# Mutating a nanobody against a putative quinol monooxygenase

The target was a putative quinol monooxygenase from Rhodococcus.

Target sequence: MTVTTLARYEVDAESLQGVLDALLVAARLTRAEAGNLYFHAYVTDNDSIVLLEGWESQASLDEHRRTDHFQDVILGEIAPRLVSRAVETLHPAFEGEFS

Starting nanobody, numbered sequentially along the chain: QVQLVESGGGLVQPGGSLRLSCAASGFTLDDLAMYWVRQAPGKGPEWLSHMAIGGRFKKYTDSVKGRFTISRDNAKNTLYLQMNSLKPDDTAVYYCVALQTDGNWKFYWGQGTQVTVSS

Predicted complex (target, then binder):
Amino acid sequence: MTVTTLARYEVDAESLQGVLDALLVAARLTRAEAGNLYFHAYVTDNDSIVLLEGWESQASLDEHRRTDHFQDVILGEIAPRLVSRAVETLHPAFEGEFS
Amino acid sequence: QVQLVESGGGLVQPGGSLRLSCAASGFTLDDLAMYWVRQAPGKGPEWLSHMAIGGRFKKYTDSVKGRFTISRDNAKNTLYLQMNSLKPDDTAVYYCVALQTDGNWKFYWGQGTQVTVSS
């Protein structure tokens, strides 16, 4: 069963560009993972970062969290620069129609 | 509840060595990303070293590479920072930090241990 997540990074203004630079590296490597369906990154009008991720299964998402680029870039470079990170699991609002 | 208690700080001469310890409770050390962070007077925090979840690899900032070593003892649930070739510029409060990543991310900080490098 596929897994869809929405993550929000809150950052100070002085950290935003540095986090985006690191995130570009992480996104490229994440999109290359076999179990990744998509990895989309957005900046809101209030300079928050929003990530919408699709994974083939929970196992694929668990494996993503064990990758060198997750540990090195996400946890090693991005996490120290965040004010906070929130995550939600999303489910399709409509079965089979707009999913 | 996650708790981190640092120890091993003190006064040391330039060129000397210290080993800092961080006793962890409320979680298994292997399950969280672990960091050493220092803060010198009048400066912002400097993130010195990162031990990945599961201990897969270790990272160091350039200012401490080759002099400091992060390690752990899972049996004692304790993280270490071996500091060699200490310099006056290494004077700071040193913190052990854990990142809990299940759900919303939360950093847990110890209370810190003072390291002073001075003749």

The structures and binding outcomes described here were all predicted, with no affinity measurements behind them.

## His50→Lys and Phe57→Asp

In the binder's CDR2, His50 lay against target Leu75 and Gly76, and Phe57 against target Gln71 and Asp72. With both replaced, the modelled interaction became much weaker than in the starting design.

No reliable binding pose emerged. Asp57 would have put a negative charge near the target's Asp68 and Asp72, and Lys50 a positive one beside a leucine, so either could have been responsible.

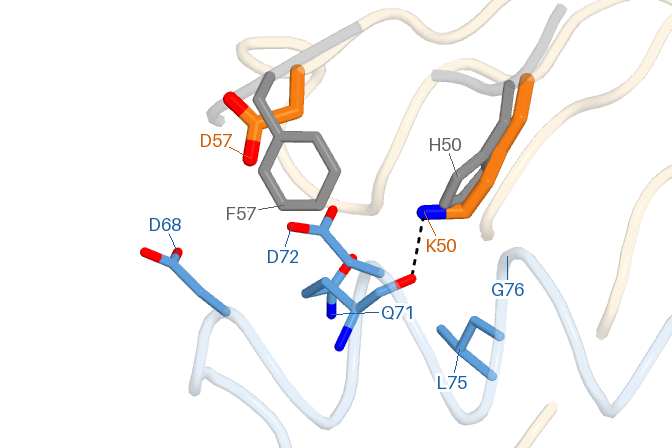
His50→Lys and Phe57→Asp, with old side chains gray, new ones orange, and target Asp68, Gln71, Asp72, Leu75 and Gly76 blue. Here and below, any dashes link polar atoms that lie close in one sampled model; only those that persist from model to model count as bonds in the text.

## Ala52→Ser and Thr101→Val

Binder Ala52 rested on target Gln71, while Thr101 in CDR3 only grazed target Leu75 and Arg85. The modelled interaction was essentially unchanged, and the starting design remained the current lead.

Ser52 kept the Gln71 contact and Val101 settled against Leu75. Binder Arg56 lost its hydrogen bond to the target backbone, which may have offset the added packing.

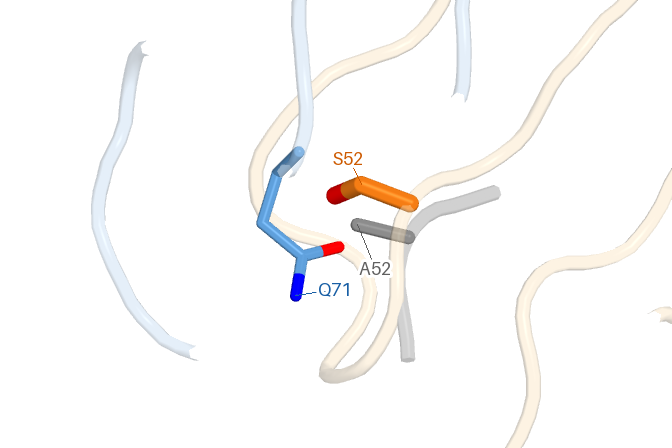
Ala52→Ser beside target Gln71.

## Thr101→Val and Phe107→Trp

The lightly engaged Thr101 was mutated again, now with Phe107, which touched target Ala79. This pair strengthened the modelled interaction, and the design became the current lead.

Val101 packed against target Leu75 and Trp107 stayed on Ala79, although binder Trp105 lost a backbone hydrogen bond to target Arg85. Trading a hydroxyl for a methyl plausibly suited the leucine, but neither mutation was tested alone.

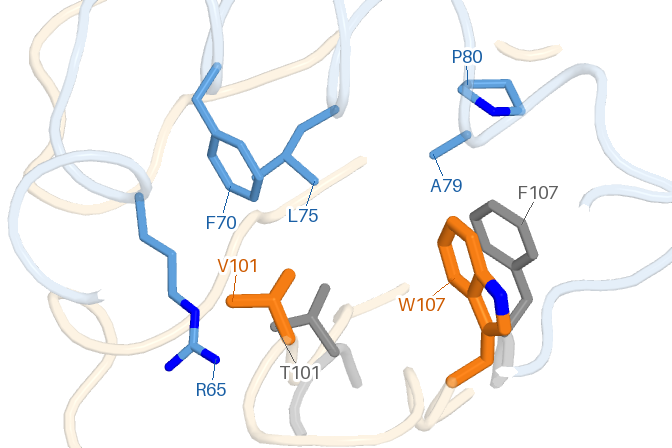
Phe107→Trp and Thr101→Val with target Arg65, Phe70, Leu75, Ala79 and Pro80.

## Ile53→Met and Asn104→Trp

Binder Ile53 contacted target Gln71 and Leu75, with its backbone hydrogen-bonded to Gln71. Asn104 bonded to the backbone of target Val87. The modelled interaction came out far weaker than the current lead's.

Met53 held on to Gln71 but lost Leu75, and Trp104 lay on target Ala86 and Val87 without the hydrogen bond. Bulk was probably a poor substitute for a polar contact with that strand, though the lost leucine packing could also have mattered.

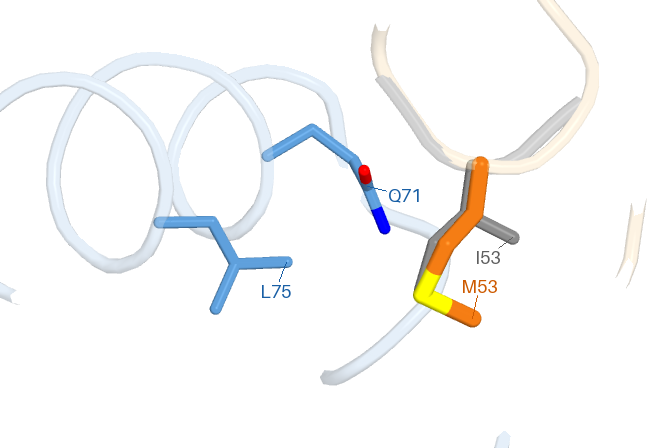
Ile53→Met with target Gln71 and Leu75.

## Arg56→Lys and Trp107→Ile

Binder Arg56 formed a salt bridge with target Asp68 and a hydrogen bond to the backbone of target Arg66, while Trp107 sat on target Ala79. Here the modelled interaction grew stronger, and both mutations joined Val101 in the current lead.

Lys56 preserved the salt bridge, and Ile107 merely brushed target Arg85. Val101 left Leu75 and gained a backbone hydrogen bond to target Arg65, while framework Trp47 reached Arg85. The smaller residue at 107 may have let CDR3 reseat itself, but the two mutations' effects could not be separated.

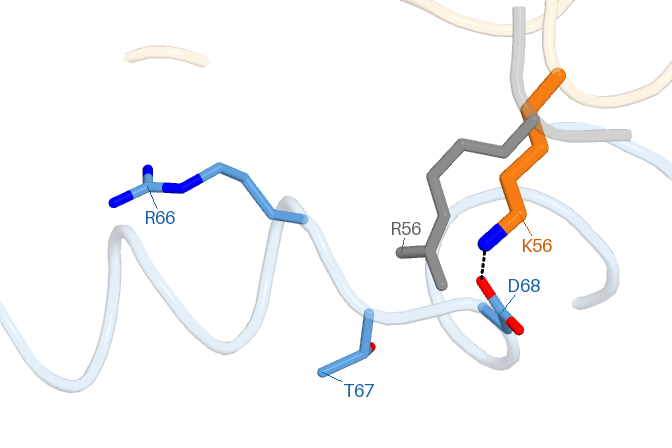
Arg56→Lys near target Arg66, Thr67 and Asp68.

## Leu32→Trp and Lys58→Leu

Neither Leu32 in CDR1 nor Lys58 in CDR2 had a persistent contact with the target. Mutating them weakened the modelled interaction sharply.

The new residues made no lasting contact either, but packing shifted elsewhere: binder Tyr35 lost target Pro80, Trp47 lost Arg85, and Ile53 no longer packed against Gln71. An indirect effect on loop shape seemed likely.

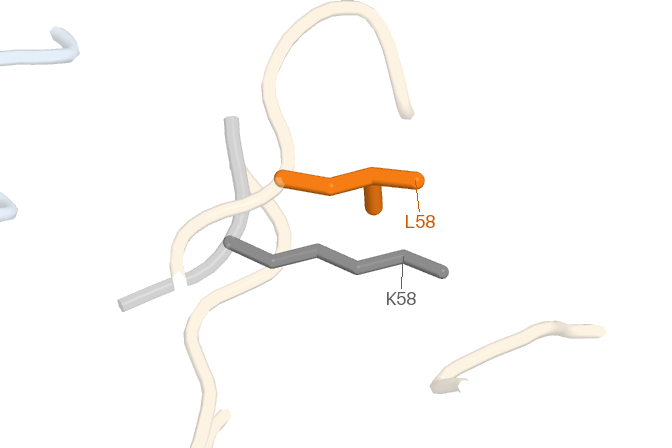
Lys58→Leu, with no target residue near enough to be drawn.

## Lys59→Tyr and Val101→Tyr

Binder Lys59 lay over target Gly76 and formed salt bridges with Asp72 and Glu77. Val101 touched target Phe70 and bonded through its backbone to Arg65. The two tyrosines gave a much weaker modelled interaction.

The binder could not be placed with confidence. Removing the charge between two carboxylates was a likely cause, and a large ring at 101 may also have crowded the loop.

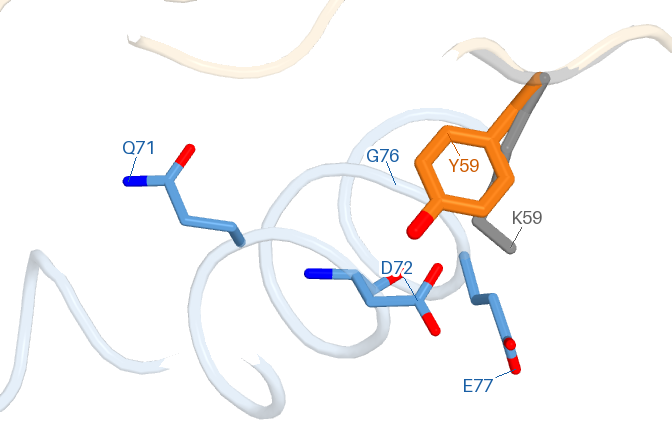
Lys59→Tyr laid onto the earlier design's pose, with target Gln71, Asp72, Gly76 and Glu77.

## Lys59→Ser and Val101→Ala

The same positions received small residues, shortening the side chains that met the target's acidic pair and Phe70. Again the modelled interaction was far weaker.

There was no dependable pose to inspect. Since small replacements fared as poorly as large ones, lost interactions seemed a better explanation than crowding alone.

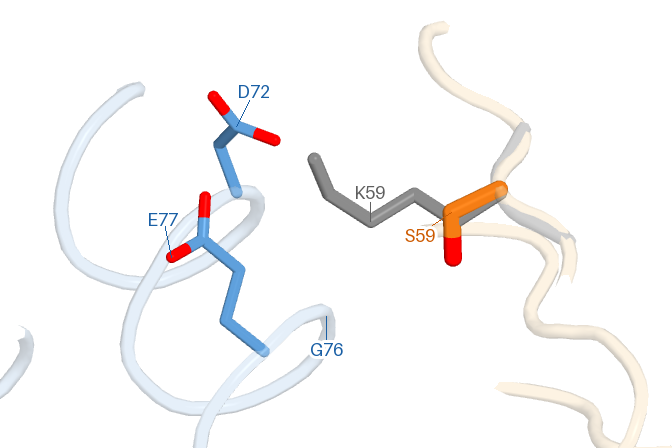
Lys59→Ser superimposed on the earlier design's pose, with target Asp72, Gly76 and Glu77.

## Lys59→Arg and Asn104→Leu

This design exchanged the bridging Lys59 for another cation and replaced Asn104, which in the current lead touched target Glu88 and hydrogen-bonded to the Thr89 backbone. A large weakening of the modelled interaction followed.

Arg59 kept both salt bridges, but Leu104 only skimmed target Val87. Binder Gly103 and Trp105 also lost their backbone hydrogen bonds to target Arg65 and Val87, respectively. That suggested Asn104 had helped anchor CDR3, without ruling out a cost from the arginine.

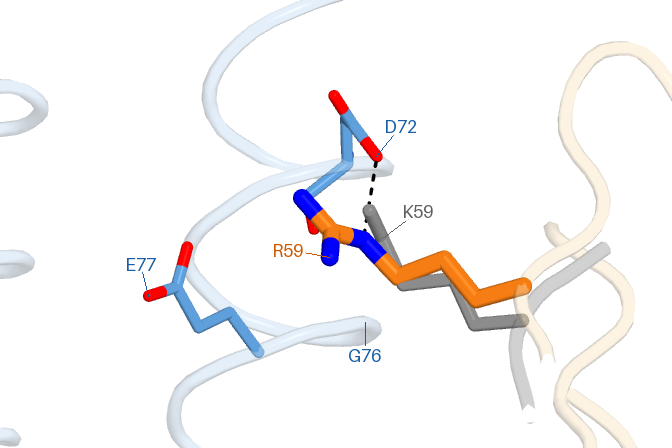
Lys59→Arg with target Asp72, Gly76 and Glu77.

## Lys59→Tyr and Gly103→Tyr

Tyrosine replaced both the salt-bridging Lys59 and Gly103, whose backbone bonded to target Arg65. Relative to the current lead, the modelled interaction weakened greatly.

No convincing pose was found, as in the other designs lacking a positive charge at 59. Each carried a second mutation, however, and here a ring in place of glycine could have distorted CDR3.

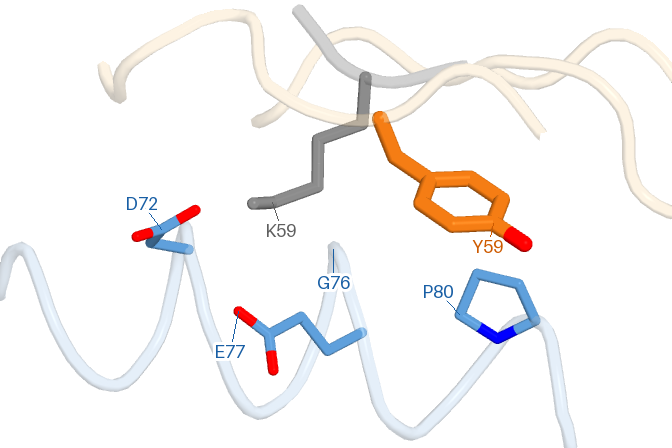
Lys59→Tyr placed on the earlier design's pose, with target Asp72, Gly76, Glu77 and Pro80.

## Phe57→Ser and Leu99→Gln

Binder Phe57 spread across target Asp68, Gln71 and Asp72, whereas Leu99 made only glancing contact with target Leu75, Ala79 and Arg85. The polar replacements left the modelled interaction weaker.

Ser57 hydrogen-bonded to Asp72, and Gln99 bonded to Arg85 and lay against Leu75. Binder Lys59, however, lost its salt bridge to Asp72. The new hydrogen bonds apparently did not repay the loss of that bridge and the ring's broad packing.

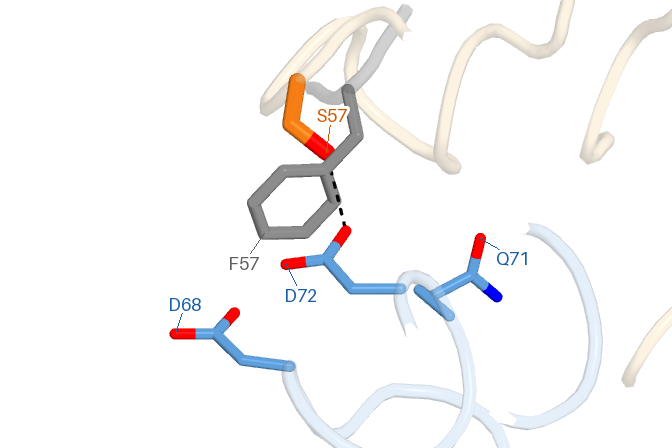
Phe57→Ser with target Asp68, Gln71 and Asp72.

## Asp102→Gly

Binder Asp102 made only marginal contact with target Arg65. On its own, this mutation weakened the modelled interaction.

Gly102 was just as peripheral, but neighbouring Gly103 lost its bond to Arg65, and Trp105 came away from target Ile74. The aspartate may have helped hold a loop shape that the more flexible glycine did not maintain.

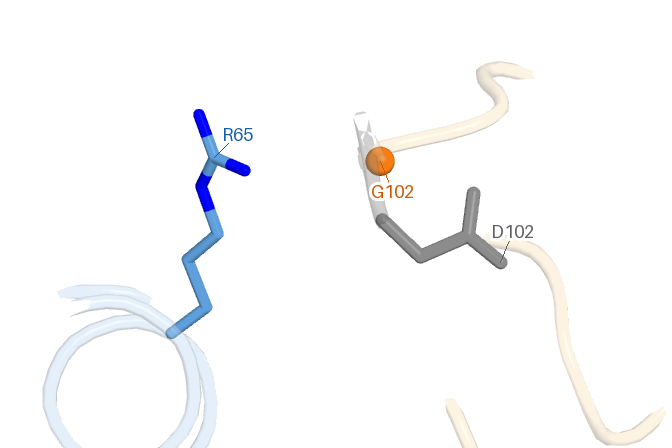
Asp102→Gly near target Arg65.

## Ile53→Tyr and Ile107→Val

Binder Ile53 held target Gln71 through packing and a backbone hydrogen bond, and Ile107 scarcely reached target Arg85. The modelled interaction turned out much weaker.

Both replacements kept those contacts, so the local picture did not explain the result. Elsewhere, binder Trp47, Phe57 and Asn104 lost packing against target Arg85, Asp72 and Glu88, respectively, perhaps reflecting a shift in how the binder sat.

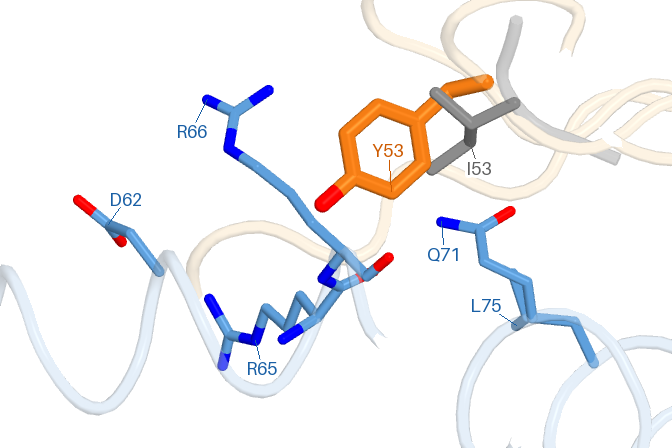
Ile53→Tyr with target Asp62, Arg65, Arg66, Gln71 and Leu75.

## Asp102→Gly and Gly103→Ile

Both binder residues faced target Arg65, Asp102 loosely and Gly103 through its backbone hydrogen bond. Changing them together made the modelled interaction far weaker.

Gly102 remained marginal, Ile103 only brushed target Arg65 and Val87, and the backbone bonds from both 101 and 103 to Arg65 disappeared. The drop exceeded that from Asp102→Gly alone, suggesting that a branched side chain fitted this turn poorly.

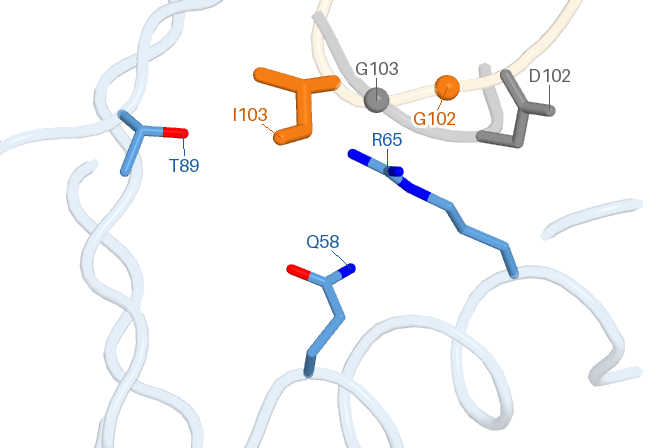
Gly103→Ile and Asp102→Gly with target Gln58, Arg65 and Thr89.

## Gly103→Leu

Gly103, the backbone partner of target Arg65, was next mutated alone. That was enough to weaken the modelled interaction severely.

Leu103 found no stable contact, and binder Asn104 lost its hold on target Glu88 and Thr89. Glycine can adopt backbone angles that are costly for other residues, and the loop probably relied on that freedom.

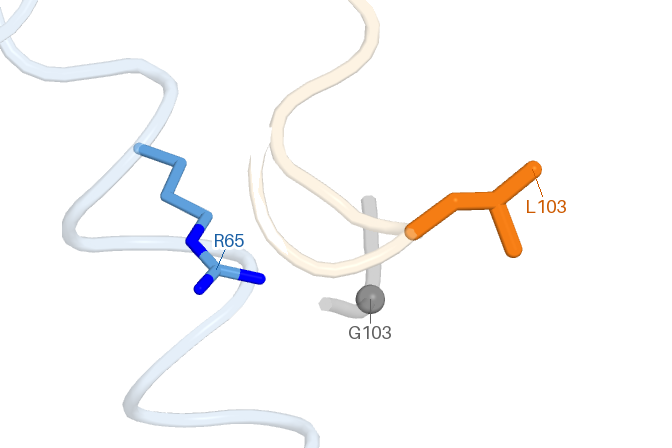
Gly103→Leu near target Arg65.

## Ala52→Ser

In the current lead, binder Ala52 was only just in contact with target Gln71. With serine there, the modelled interaction got stronger, and the mutation was kept.

Ser52 touched Gln71 just as lightly, so the contacts did not explain the gain. A small hydroxyl may have suited the polar surroundings, although the same mutation had brought no net change when paired with Thr101→Val in the starting design.

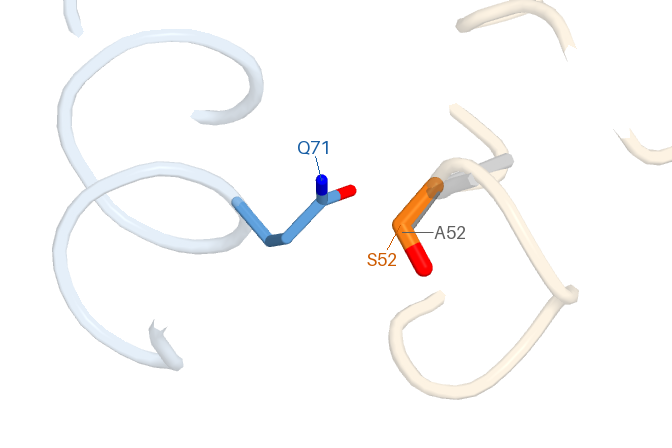
Ala52→Ser beside target Gln71.

## The final design and what the target wants

That last design was the best overall, with a confidently predicted interface and a far stronger modelled interaction than the start. It carried Ala52→Ser, Arg56→Lys, Thr101→Val and Phe107→Ile, the last by way of tryptophan.

Final sequence: QVQLVESGGGLVQPGGSLRLSCAASGFTLDDLAMYWVRQAPGKGPEWLSHMSIGGKFKKYTDSVKGRFTISRDNAKNTLYLQMNSLKPDDTAVYYCVALQVDGNWKIYWGQGTQVTVSS

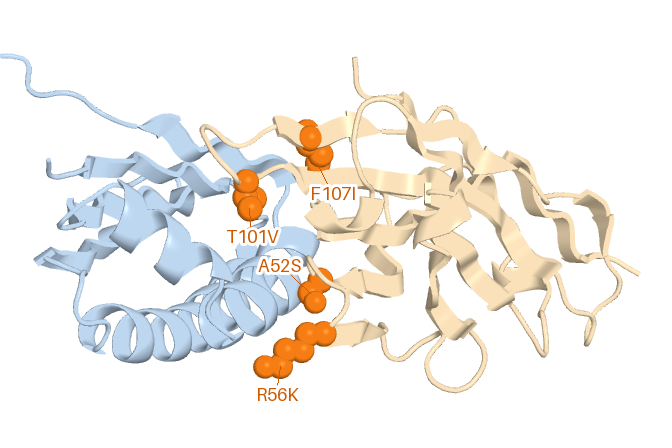
The final complex, with the target pale blue, the binder pale orange and side chains that differ from the start as orange spheres.

Along the target's helical surface, the predictions favored cations facing carboxylates: binder Lys56 against Asp68, and Lys59 between Asp72 and Glu77. Around them, the preferred designs kept aromatic Phe57 over target Gln71 and Asp72, branched Ile53 on Gln71, His50 on Leu75 and Gly76, and ultimately a small serine at 52. Binder Tyr35 and Trp47 also contacted the target, around Pro80, but were never varied.

In CDR3, the predictions favored a compact hydrophobic Val101 near target Phe70 and Leu75, Asp102 and Gly103 in the turn, and polar Asn104 bonding to the target's strand backbone. Trp105, also never varied, spanned target Phe70, Ile74, Leu75, Arg85 and Val87, while position 107 did not need an aromatic ring.

The clearest things to avoid in the models were a bulky residue at binder position 103 and glycine at 102. Paired mutations also argued, less directly, against removing the charge at 59, making 57 small or acidic, putting a hydrophobic residue at 104, or assuming that loop residues without target contacts were free to change.